How does an antibody grip a surface crowded with acidic side chains and broken by only a small hydrophobic patch? Carboxylates are costly to pull away from water, so covering the patch means accommodating the charges around it. This is the problem posed by a site on the mitomycin resistance protein McrB of Streptomyces lavendulae.

Target sequence: MTSSDGSDLTTLVNVGRSVARYFERIGITEIAQLRDRDPVELYERMSAAFGQRLDPCLLDTVMSAVDQAEGLPARPWWHYTPERKRLLAGEGHDRAGGTAGEGTA

Starting antibody Fv: VH: QVQLVQSGAEVKKPGASVKVSCKASGYNSTLEAIHWVRQAPGQGLEWMGRIGALPRYKKYAPRLQDRVTMTRDTSTSTVYMELSSLRSEDTAVYYCARAAPLSSGNIEYWGQGTTVTVSS VL: DVVMTQSPLSLPVTLGQPASISCKSSQSLLDVNGINYLNWFQQRPGQSPRRLIYEASNRASGVPDRFSGSGSGTDFTLKISRVEAEDVGVYYCMQYLETPNTFGQGTRLEIK

Backbone model:
């Protein structure tokens, strides 16, 4: 009951204290803020905020967190790795370095 | 500069489907979200949906969710919107639009539009 | 769904005079980081929309400085300091805080 009301990110599976700090750095402190979000956007905002490309496995955790906020079942973070690798393999060449966009960061 | 180039005008009968393509050039938009927005003649803008860099992360307007499908082909930098069970009120100009970097809801650039006419 | 309400719906303006368009949302567009999730677009006759403003107050690249956006929460304003002939068209606000994204009805700006 309180997890949805308290909106503490660490109640999500795969989200420990260190992952929660990445979300907090980009202004996400509550589970409701993950609804309707693009996990690639969130990961890129985290990387921009820290001035470096972060561990790709963090994106897997962000995908898990977004899915859980949308009501989908919790999965271990490595469940998302094949999808992430397949989709981003062709796209990694097209992203420039960490210039912040017109959003928050 | 990003350009979004859409497929050409379509004339359809009620009950058919239409599939509109949107191809990014000059800048790879496969990592940016693509929105679809339509505009009936003389009317305002209606948001239809958005597809993310990871195509599984998509959202459709509730009014259209049973009839709209959005897909993404990263090998060709092309996004598709398919609207099924067409009715005369689906007659509109259909726009694709690219979100700004790092801000998937922030619509930055618009395609030229595709006119879809539904008539018997 | 967040309802966006524009006024006026029709705005005749004399060349060289200011114009002001209001946009009100049914719920706050302000997030915990102080960002208002509002775009303004211009659509000239026969053309695709063009973004003018993002985050309620930031002017998009290439947009003349006579355009400005202001407001926060539920009340937003687009101003044109001195209307030019090329400004004729329909202006839309759009919220992008949550899906479905929603537009105002549009404000048709005309030269009288």
């Amino acid at each position: 009951m309180t997890s949805s009301d308290g909106s503490d990110l660490t109640t999500l599976v795969n989200v420990g204290r260190s992952v929660a700090r990445y979300f907090e750095r980009i202004g996400i402190t509550e589970i409701a803020q993950l609804r309707d979000r693009d996990p690639v956007e969130l990961y890129e905002r985290m990387s921009a905020a820290f001035g470096q490309r972060l561990d790709p496995c963090l994106l897997d955790t962000v995908m898990s967190a977004v899915d859980q906020a949308e009501g989908l079942p919790a999965r271990p973070w490595w469940h998302y790795t094949p999808e992430r690798k397949r989709l981003l393999a062709g796209e990694g060449h097209d992203r420039a370095g960490g210039t912040a966009g017109e959003g928050t960061a | 500069q990003v350009q979004l180039v859409q497929s050409g005008a379509e004339v359809k009968k009620p009950g058919a489907s239409v599939k509109v393509s949107c191809k990014a050039s000059g800048y790879n938009s496969t990592l940016e979200a693509i929105h679809w927005v339509r505009q009936a003649p003389g009317q305002g803008l209606e948001w239809m949906g958005r597809i993310g860099a990871l195509p599984r992360y998509k959202k459709y307007a509730p009014r259209l969710q049973d009839r709209v499908t959005m897909t993404r082909d990263t090998s060709t930098s092309t996004v598709y919107m398919e609207l099924s069970s067409l009715r005369s009120e689906d007659t509109a100009v259909y726009y694709c639009a690219r979100a700004a970097p790092l801000s998937s809801g922030n619509i930055e650039y618009w395609g030229q539009g595709t006119t879809v006419t539904v008539s018997s | 769904d967040v309802v966006m309400t524009q006024s006026p719906l029709s705005l005749p303006v004399t060349l060289g005079q200011p114009a002001s368009i209001s946009c009100k949302s049914s719920q706050s567009l302000l997030d915990v980081n102080g960002i208002n999730y509002l775009n303004w677009f211009q659509q000239r006759p026969g053309q695709s929309p063009r973004r003018l403003i993002y985050e309620a107050s930031n002017r998009a690249s290439g947009v003349p400085d006579r355009f400005s956006g202001s407001g926060s929460g539920t009340d937003f304003t687009l101003k044109i300091s001195r209307v030019e002939a090329e400004d004729v068209g329909v202006y839309y606000c759009m919220q992008y805080l949550e899906t479905p994204n929603t537009f105002g009805q549009g404000t048709r700006l005309e030269i009288k």

Binder residues carry H: or L: for the heavy or light chain, target residues have no prefix, and numbering is sequential along each chain. Nothing here is measured: structures are predicted, and each outcome is a computed judgment of the interface. Every variant is made from the parent sequence, the best design so far.

What happens on changing H:Leu54 to Val and L:Thr99 to Arg? Predicted affinity decreases. Leucine lies across the hydrophobic patch of Val40, Met63 and Leu87, whereas the shorter valine reaches only Leu87 in a shifted pose. The arginine trades threonine's hydrogen bond to Asp36 for a salt bridge to Glu41, but sits near the positive Arg45. Either swap could be responsible.

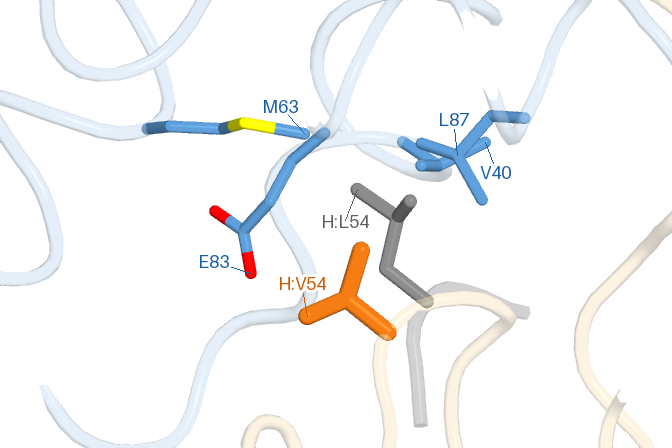
H:Leu54 to Val is shown by Val40, Met63 and Leu87, with the old side chain gray, the new one orange and target residues blue. Throughout, dashed lines are the polar contacts of just the one model drawn; a bond that most other predictions lack is treated as absent in the text.

How about H:Leu31 to Tyr, H:Arg50 to His, H:Arg56 to His and H:Tyr57 to Val? This is a far poorer predicted binder, which cannot be placed reliably on the target. In the parent, H:Arg50 hydrogen-bonds to the Asp36 backbone, H:Arg56 pairs with Asp67 and Glu83, and H:Tyr57 covers Pro39, Met63 and Val66 while hydrogen-bonding to Asp67. Replacing all three probably removes too much support.

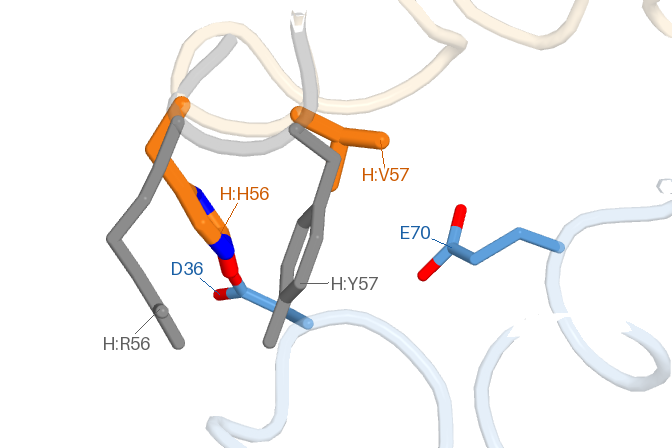
H:Tyr57 to Val and H:Arg56 to His appear near Asp36 and Glu70, with the old binder overlaid on the new pose.

What if H:Arg56 to His comes instead with H:Leu102 to Asp, L:Glu98 to Asp and L:Thr99 to Ile? The variant underperforms in silico. Histidine hydrogen-bonds to Glu83 but makes neither of arginine's salt bridges, and isoleucine touches Asp36 with no hydroxyl to offer it. H:Asp102 still rests against Glu44 and Arg45, while L:Asp98 has no lasting contact. The lost polar bonds are a plausible cost.

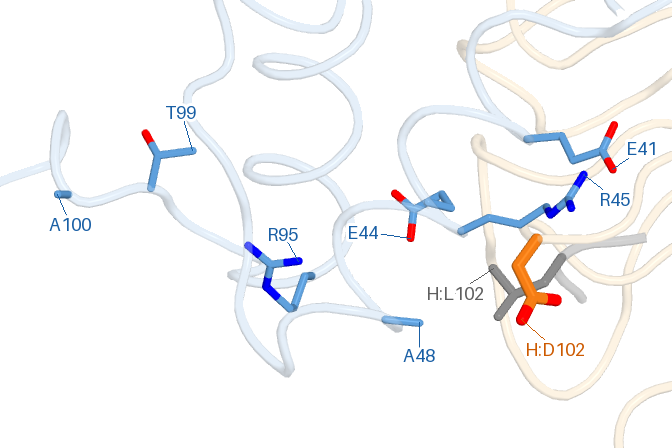
H:Leu102 to Asp is drawn with Glu41, Glu44, Arg45 and Ala48.

How does the parent respond to H:Ala53 to Leu, H:Lys59 to Tyr, H:Ser104 to His and L:Thr99 to Lys? The set is expected to hurt. H:Lys59's salt bridges to Asp36 and Glu70 disappear, as do the hydrogen bonds from H:Ser104 to Glu41 and L:Thr99 to Asp36. The binder moves, bringing H:Leu53 to Leu88, H:His104 to Arg45 and L:Lys99 to Glu41, apparently without making up the loss.

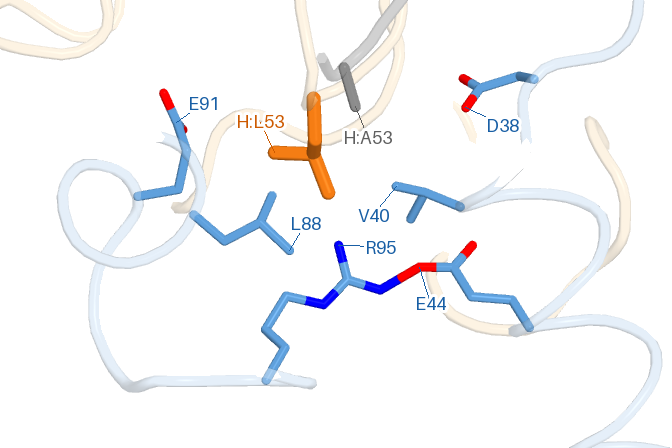
H:Ala53 to Leu is seen with Val40, Leu88, Glu91 and Arg95.

What follows from H:Leu31 to Asp, H:Glu108 to Tyr, L:Tyr37 to His and L:Thr99 to Tyr? They are expected to reduce affinity. L:Tyr99 only grazes Asp36, and in the altered pose H:Arg50 loses its bond to that residue too, while H:Tyr57 leaves Met63. New contacts toward the target's tail, including H:Tyr108 on Thr104, seem a poor substitute.

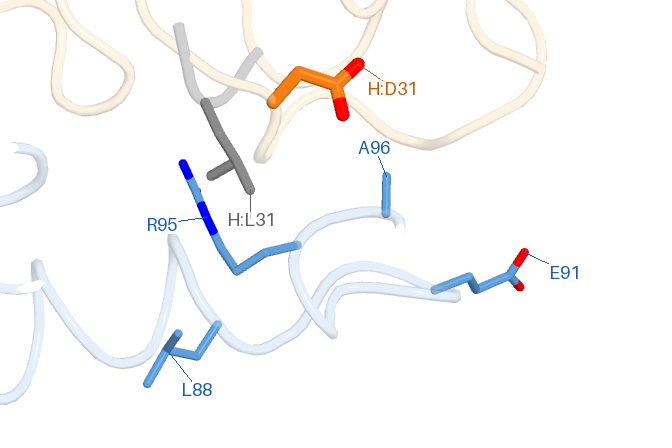
H:Leu31 to Asp is shown near Glu91, Arg95 and Ala96.

And H:Leu31 to Arg, with L:Val32 to Thr, L:Asn33 to Lys and L:Thr99 to His? The result is a poorer predicted binder. The arginine forms salt bridges with Glu44 and Glu91, although it also approaches Arg53. Meanwhile the pose changes, H:Leu54 leaves Leu87, H:Tyr57 slips off Met63, and L:His99 hardly reaches Asp36. New charge pairs may not repay a disturbed hydrophobic patch.

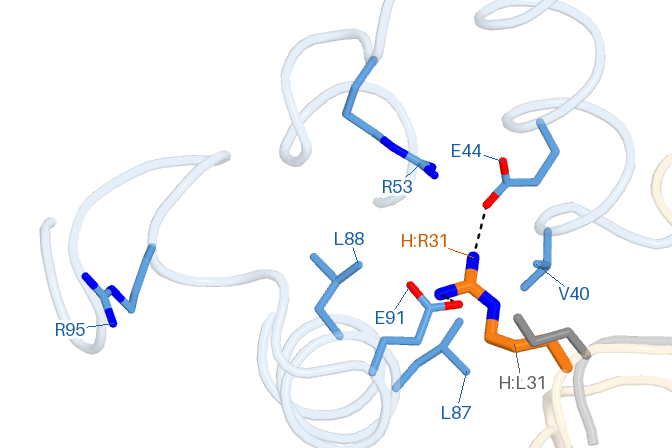
H:Leu31 to Arg appears among Glu44, Arg53, Leu87 and Glu91.

What comes of H:Leu54 to Ser, H:Ser104 to Glu, L:Ile35 to Thr and L:Thr99 to His? Predicted affinity decreases sharply, and no dependable pose emerges. Judging from the parent's contacts, serine takes a hydrophobic partner away from the patch, and glutamate puts a negative charge where H:Ser104 bonds to Glu41. Both look unfavorable, though neither is tested alone.

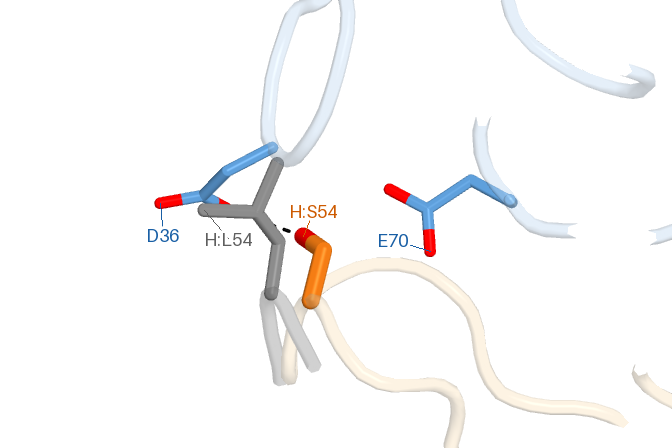
H:Leu54 to Ser is drawn with Asp36 and Glu70, the old binder superimposed on the new pose.

What is the effect of H:Asn28 to Ala with L:Asn33 to Ile? The pair underperforms in silico. Isoleucine stays against Gly27 but cannot make asparagine's hydrogen bond to its backbone. H:Ala28 meets Asp94, while the binder shifts and loses packing between H:Ala53 and Val40 and between H:Tyr57 and Asp67. The shift may matter as much as the missing bond.

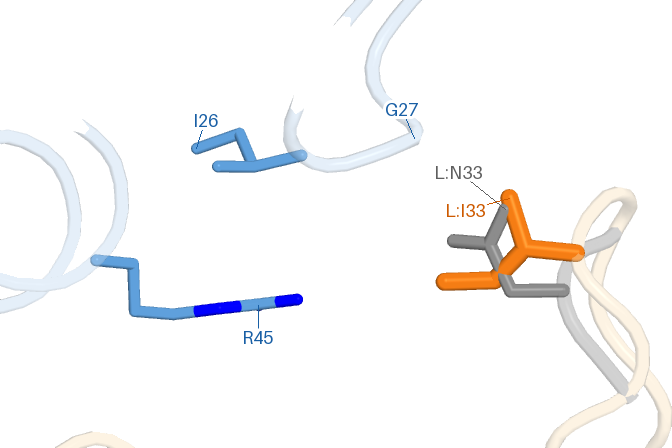
L:Asn33 to Ile is shown beside Ile26, Gly27 and Arg45.

Where do H:Leu31 to Glu, H:Ala53 to His, H:Ala100 to Arg and H:Ser104 to His lead? Predicted affinity stays about the same, and the parent is kept. H:Glu31 finds a salt bridge with Arg86, and H:His53 hydrogen-bonds to Asp38. However, the rearranged interface loses the bonds from position H:104 to Glu41, and H:Leu54 leaves Val40 and Met63. Gains and losses appear to cancel.

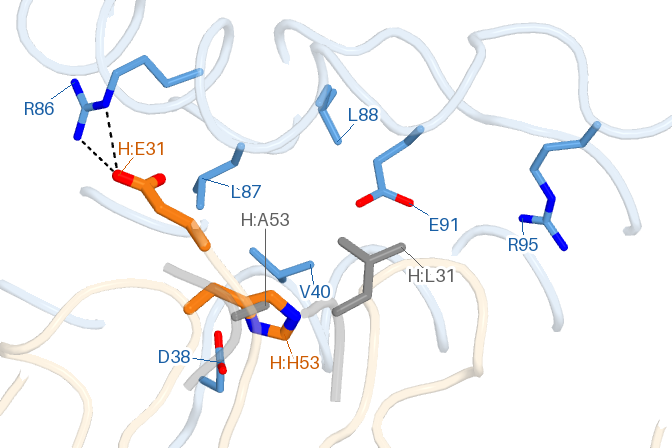
H:Ala53 to His and H:Leu31 to Glu are seen with Asp38, Val40, Arg86 and Leu87.

How do H:Gly52 to Ile and L:Tyr37 to Glu fare? They are expected to hurt slightly. Isoleucine presses on Asp38, which glycine only brushes, and the glutamate finds no steady partner. The added bulk may be what nudges the binder, separating H:Ala53 from Val40 and L:Asn33 from Gly27.

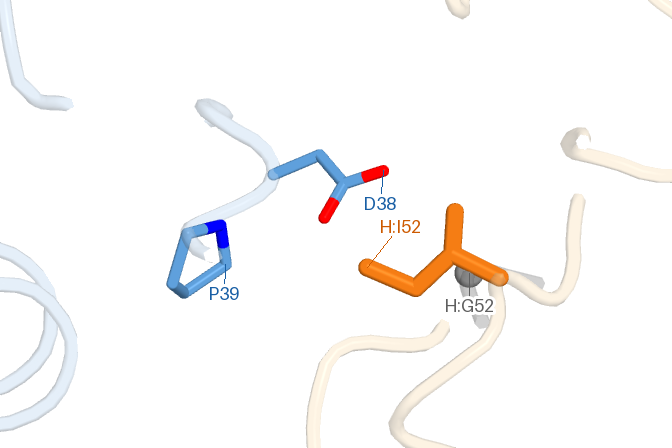
H:Gly52 to Ile appears next to Asp38 and Pro39.

What about H:Asn106 to Ser with L:Ile35 to Thr? Predicted affinity increases, and this variant becomes the parent sequence. Neither position holds the target before or after, so their contacts do not explain the gain. An indirect effect on loop shape is possible: the pose adjusts, H:Leu31 settles on Leu87 and the H:Ser104 backbone bonds to Arg45, although H:Tyr57 leaves Met63 and H:Lys59 leaves Glu70.

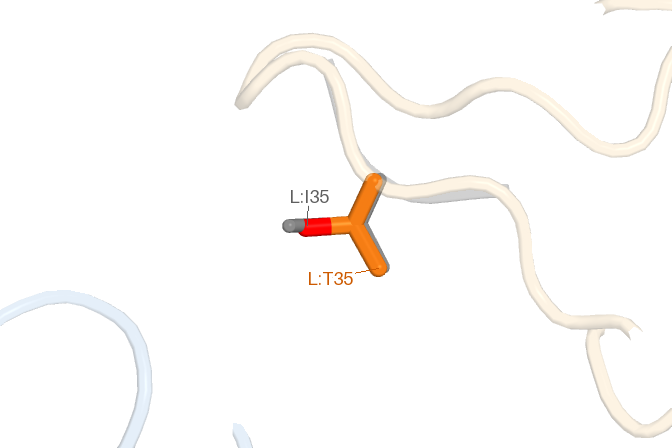
L:Ile35 to Thr is shown with the old binder overlaid on the new pose and no target residue near enough to draw.

How does this parent take H:Leu54 to Phe, H:Ala100 to Lys, H:Ser104 to Trp and L:Val32 to Glu? The variant is a much poorer predicted binder. Phenylalanine extends across the patch to Leu59 and Arg84, and tryptophan spreads over Ile26, Ile28, Arg37, Leu42 and Arg45. These added contacts do not account for the drop. The large rings may displace the binder, since H:Leu31 loses its packing on Leu87 and H:Tyr57 on Asp67.

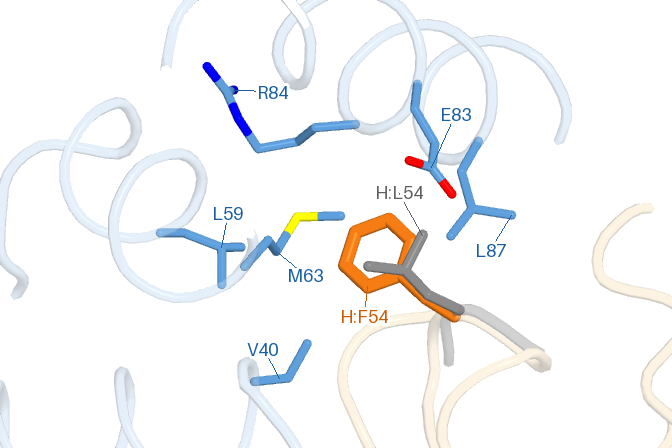
H:Leu54 to Phe is drawn among Val40, Leu59, Met63, Arg84 and Leu87.

What if the swaps are H:Glu32 to Arg, H:Leu54 to Ile, H:Ser104 to Ala and L:Asn33 to Leu? They are expected to enhance affinity, and all four are carried forward. Removing the glutamate plausibly relieves repulsion from Glu44, though the arginine has no steady partner in this structure. Isoleucine keeps hold of the patch, alanine bonds to Glu41 through its backbone, and leucine rests on Ile26 and Gly27, where asparagine had become loose. H:Tyr57 also regains Met63. No single swap can claim the credit.

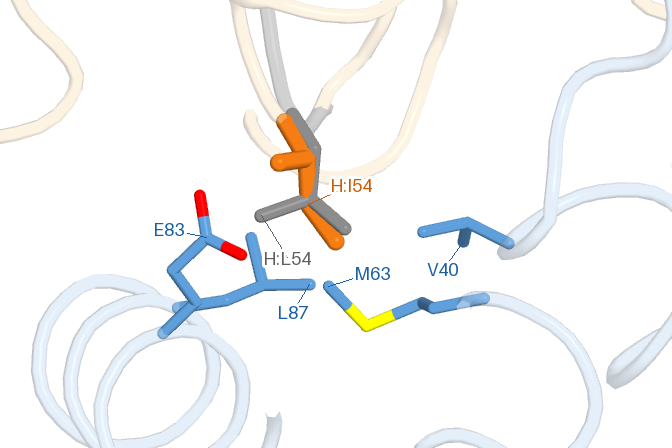
H:Leu54 to Ile is shown with Val40, Met63, Glu83 and Leu87.

What results from H:Asn28 to Gly, H:Thr30 to Val, H:Leu102 to Gly and H:Ser106 back to Asn? This is a slightly better predicted binder and becomes the parent sequence. Where threonine makes only glancing contact, valine lies against Gly90, Glu91 and Asp94, and its backbone bonds to Asp94. H:Gly102 exchanges leucine's packing for a backbone hydrogen bond to Glu44. These two seem the likelier contributors, since the other positions make little or no contact.

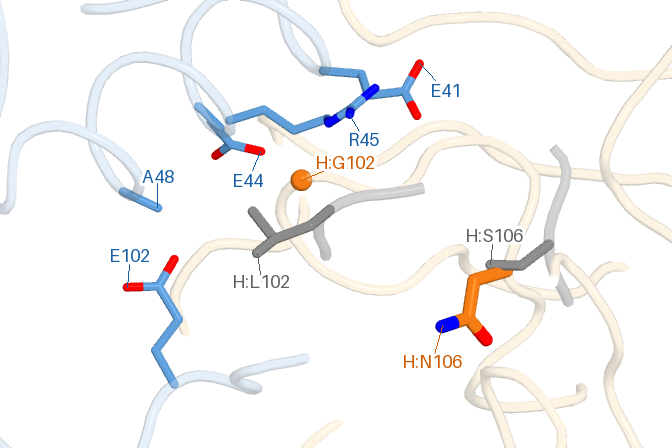
H:Leu102 to Gly and H:Ser106 to Asn appear with Glu41, Glu44, Arg45 and Ala48.

How do H:Val30 to Ile, L:Leu33 to Asn, L:Tyr37 to Arg and L:Thr99 to Ser compare? Predicted affinity is essentially unchanged, so the parent stays. Isoleucine still covers Gly90 and Glu91, asparagine bonds to the Ile26 backbone, and serine preserves the hydrogen bond to Asp36. Any cost of putting L:Arg37 near Arg45 seems small or offset.

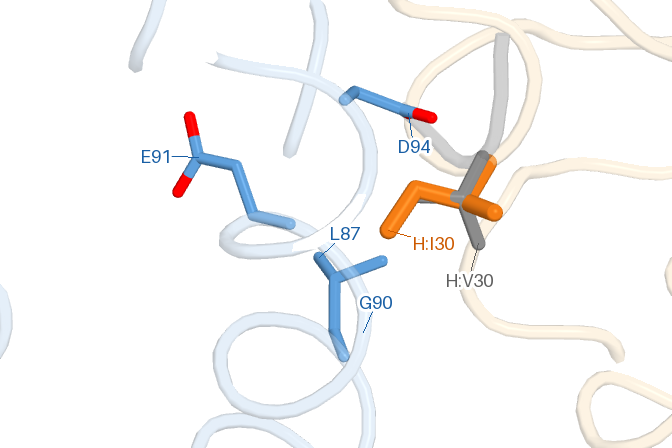
H:Val30 to Ile is seen beside Gly90, Glu91 and Asp94.

What do H:Gly28 to Lys and H:Pro101 to Tyr bring? The variant performs about equally in silico and is not adopted. Lysine forms a salt bridge with Asp94, and tyrosine reaches Glu44 as well as the tail that proline touches. But H:Val30 comes away from Gly90 and Glu91, so the interface may simply be trading one peripheral contact for another.

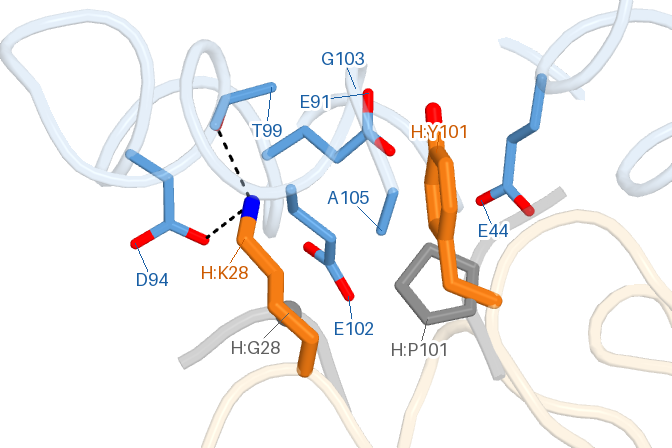
H:Pro101 to Tyr and H:Gly28 to Lys are drawn with Glu44, Asp94, Glu102 and Gly103.

What happens when H:Val30 to Ile joins H:Ile54 to Leu, H:Gly102 to Leu and H:Ala104 to Ser? Predicted affinity holds about level, and the parent is retained. H:Leu54 covers the same patch as isoleucine, H:Leu102 packs against Glu44, Arg45 and Ala48 in place of glycine's backbone bond, and serine hydrogen-bonds to Asp38 while touching Glu41. These look like comparable ways to cover one surface.

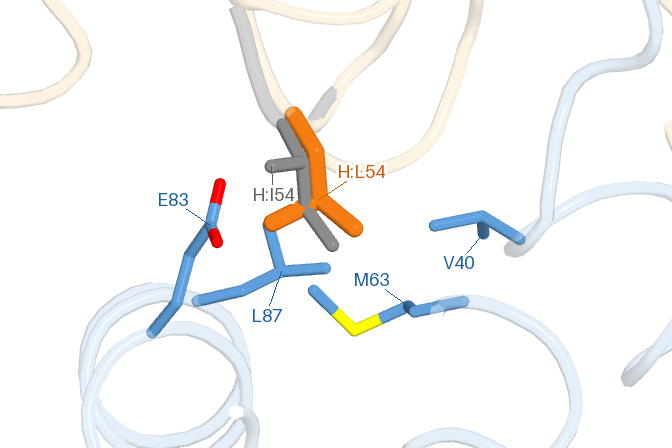
H:Ile54 to Leu is shown against Val40, Met63, Glu83 and Leu87.

And when H:Ile54 to Leu comes with H:Gly28 to Asn, H:Val30 to Thr and L:Leu33 to Asn? This combination is expected to reduce affinity. Threonine gives up valine's hold around Gly90 and Asp94, L:Asn33 only skims Ile26, and H:Tyr57 loses Met63. Because H:Leu54 and L:Asn33 each occur in variants that match this parent, suspicion falls on H:Thr30 or H:Asn28, though the swaps may act together.

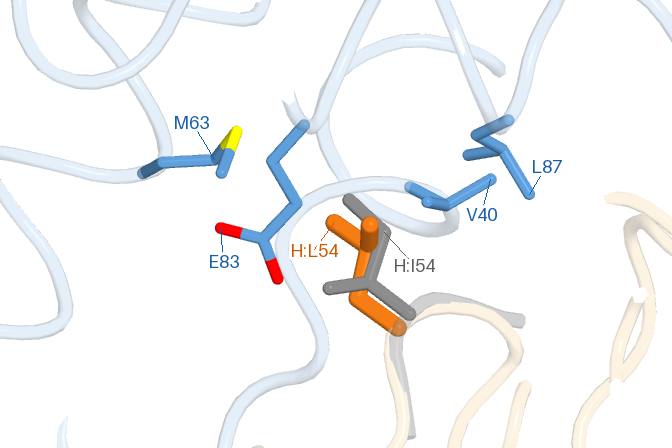
Val40, Met63, Glu83 and Leu87 are drawn around this variant's H:Ile54 to Leu swap.

What do H:Leu31 to Gln and H:Tyr57 to Val do? Predicted affinity decreases steeply. Glutamine keeps contact with Leu87, but valine touches only Asp38, abandoning tyrosine's place on Pro39, Met63 and Val66 and its hydrogen bond to Asp67. The binder shifts, pulling H:Arg50 from Asp36 and H:Ile54 from Val40. Both variants carrying H:Val57 fall far behind, which suggests that the tyrosine is an anchor.

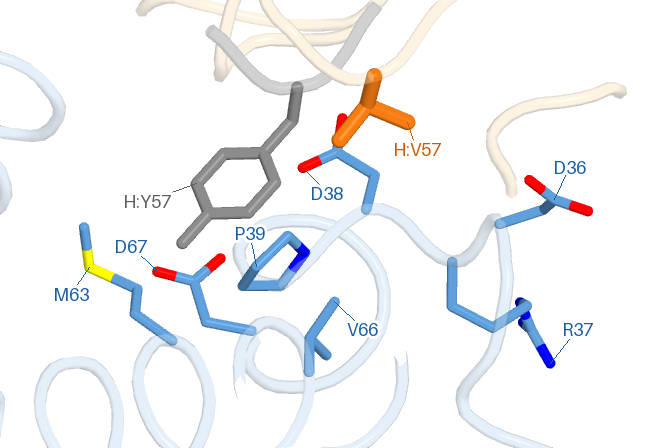
H:Tyr57 to Val appears with Asp38, Pro39, Met63, Val66 and Asp67.

The best design overall is the parent sequence established when H:Val30 and H:Gly102 enter. It is a far better predicted binder than the start, with a confidently modelled interface, and differs from it by H:Gly28, H:Val30, H:Arg32, H:Ile54, H:Gly102, H:Ala104, L:Leu33 and L:Thr35.

Final sequence: VH: QVQLVQSGAEVKKPGASVKVSCKASGYGSVLRAIHWVRQAPGQGLEWMGRIGAIPRYKKYAPRLQDRVTMTRDTSTSTVYMELSSLRSEDTAVYYCARAAPGSAGNIEYWGQGTTVTVSS VL: DVVMTQSPLSLPVTLGQPASISCKSSQSLLDVLGTNYLNWFQQRPGQSPRRLIYEASNRASGVPDRFSGSGSGTDFTLKISRVEAEDVGVYYCMQYLETPNTFGQGTRLEIK

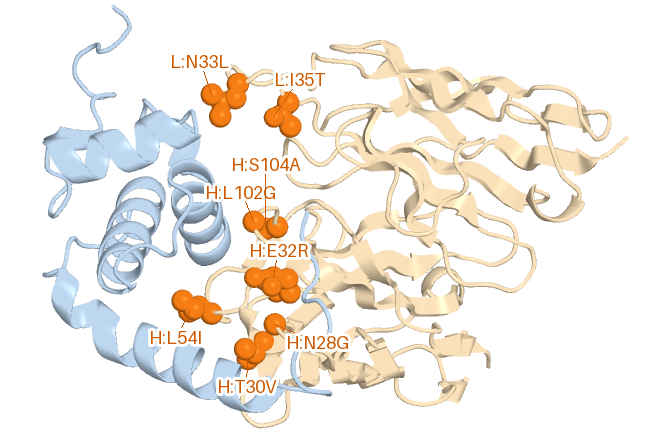
The whole final complex is shown with the target pale blue, the binder pale orange and side chains that differ from the start as orange spheres.

The predictions favor a binder centered on the second heavy-chain loop. Tyrosine at H:57 offers a ring to Pro39, Met63 and Val66 and a hydroxyl to Asp67, while leucine or isoleucine at H:54 fits Val40, Met63 and Leu87. Positive side chains meet the surrounding acids: in the final model H:Arg56 pairs with Asp67 and Glu83, H:Lys59 with Glu70 and H:Arg32 with Glu44, and H:Arg50 holds the Asp36 backbone.

At the edges, they favor threonine or serine at L:99 for Asp36, valine or isoleucine at H:30, and a small residue at H:104 beside Glu41. Positions H:102 and L:33 accept more than one chemistry. Since every variant combines swaps, the things to avoid are inferences too: losing H:Tyr57 or H:Arg56, making H:54 smaller or aromatic, putting glutamate or tryptophan at H:104, enlarging L:99, and leaving an acid at H:32 facing Glu44.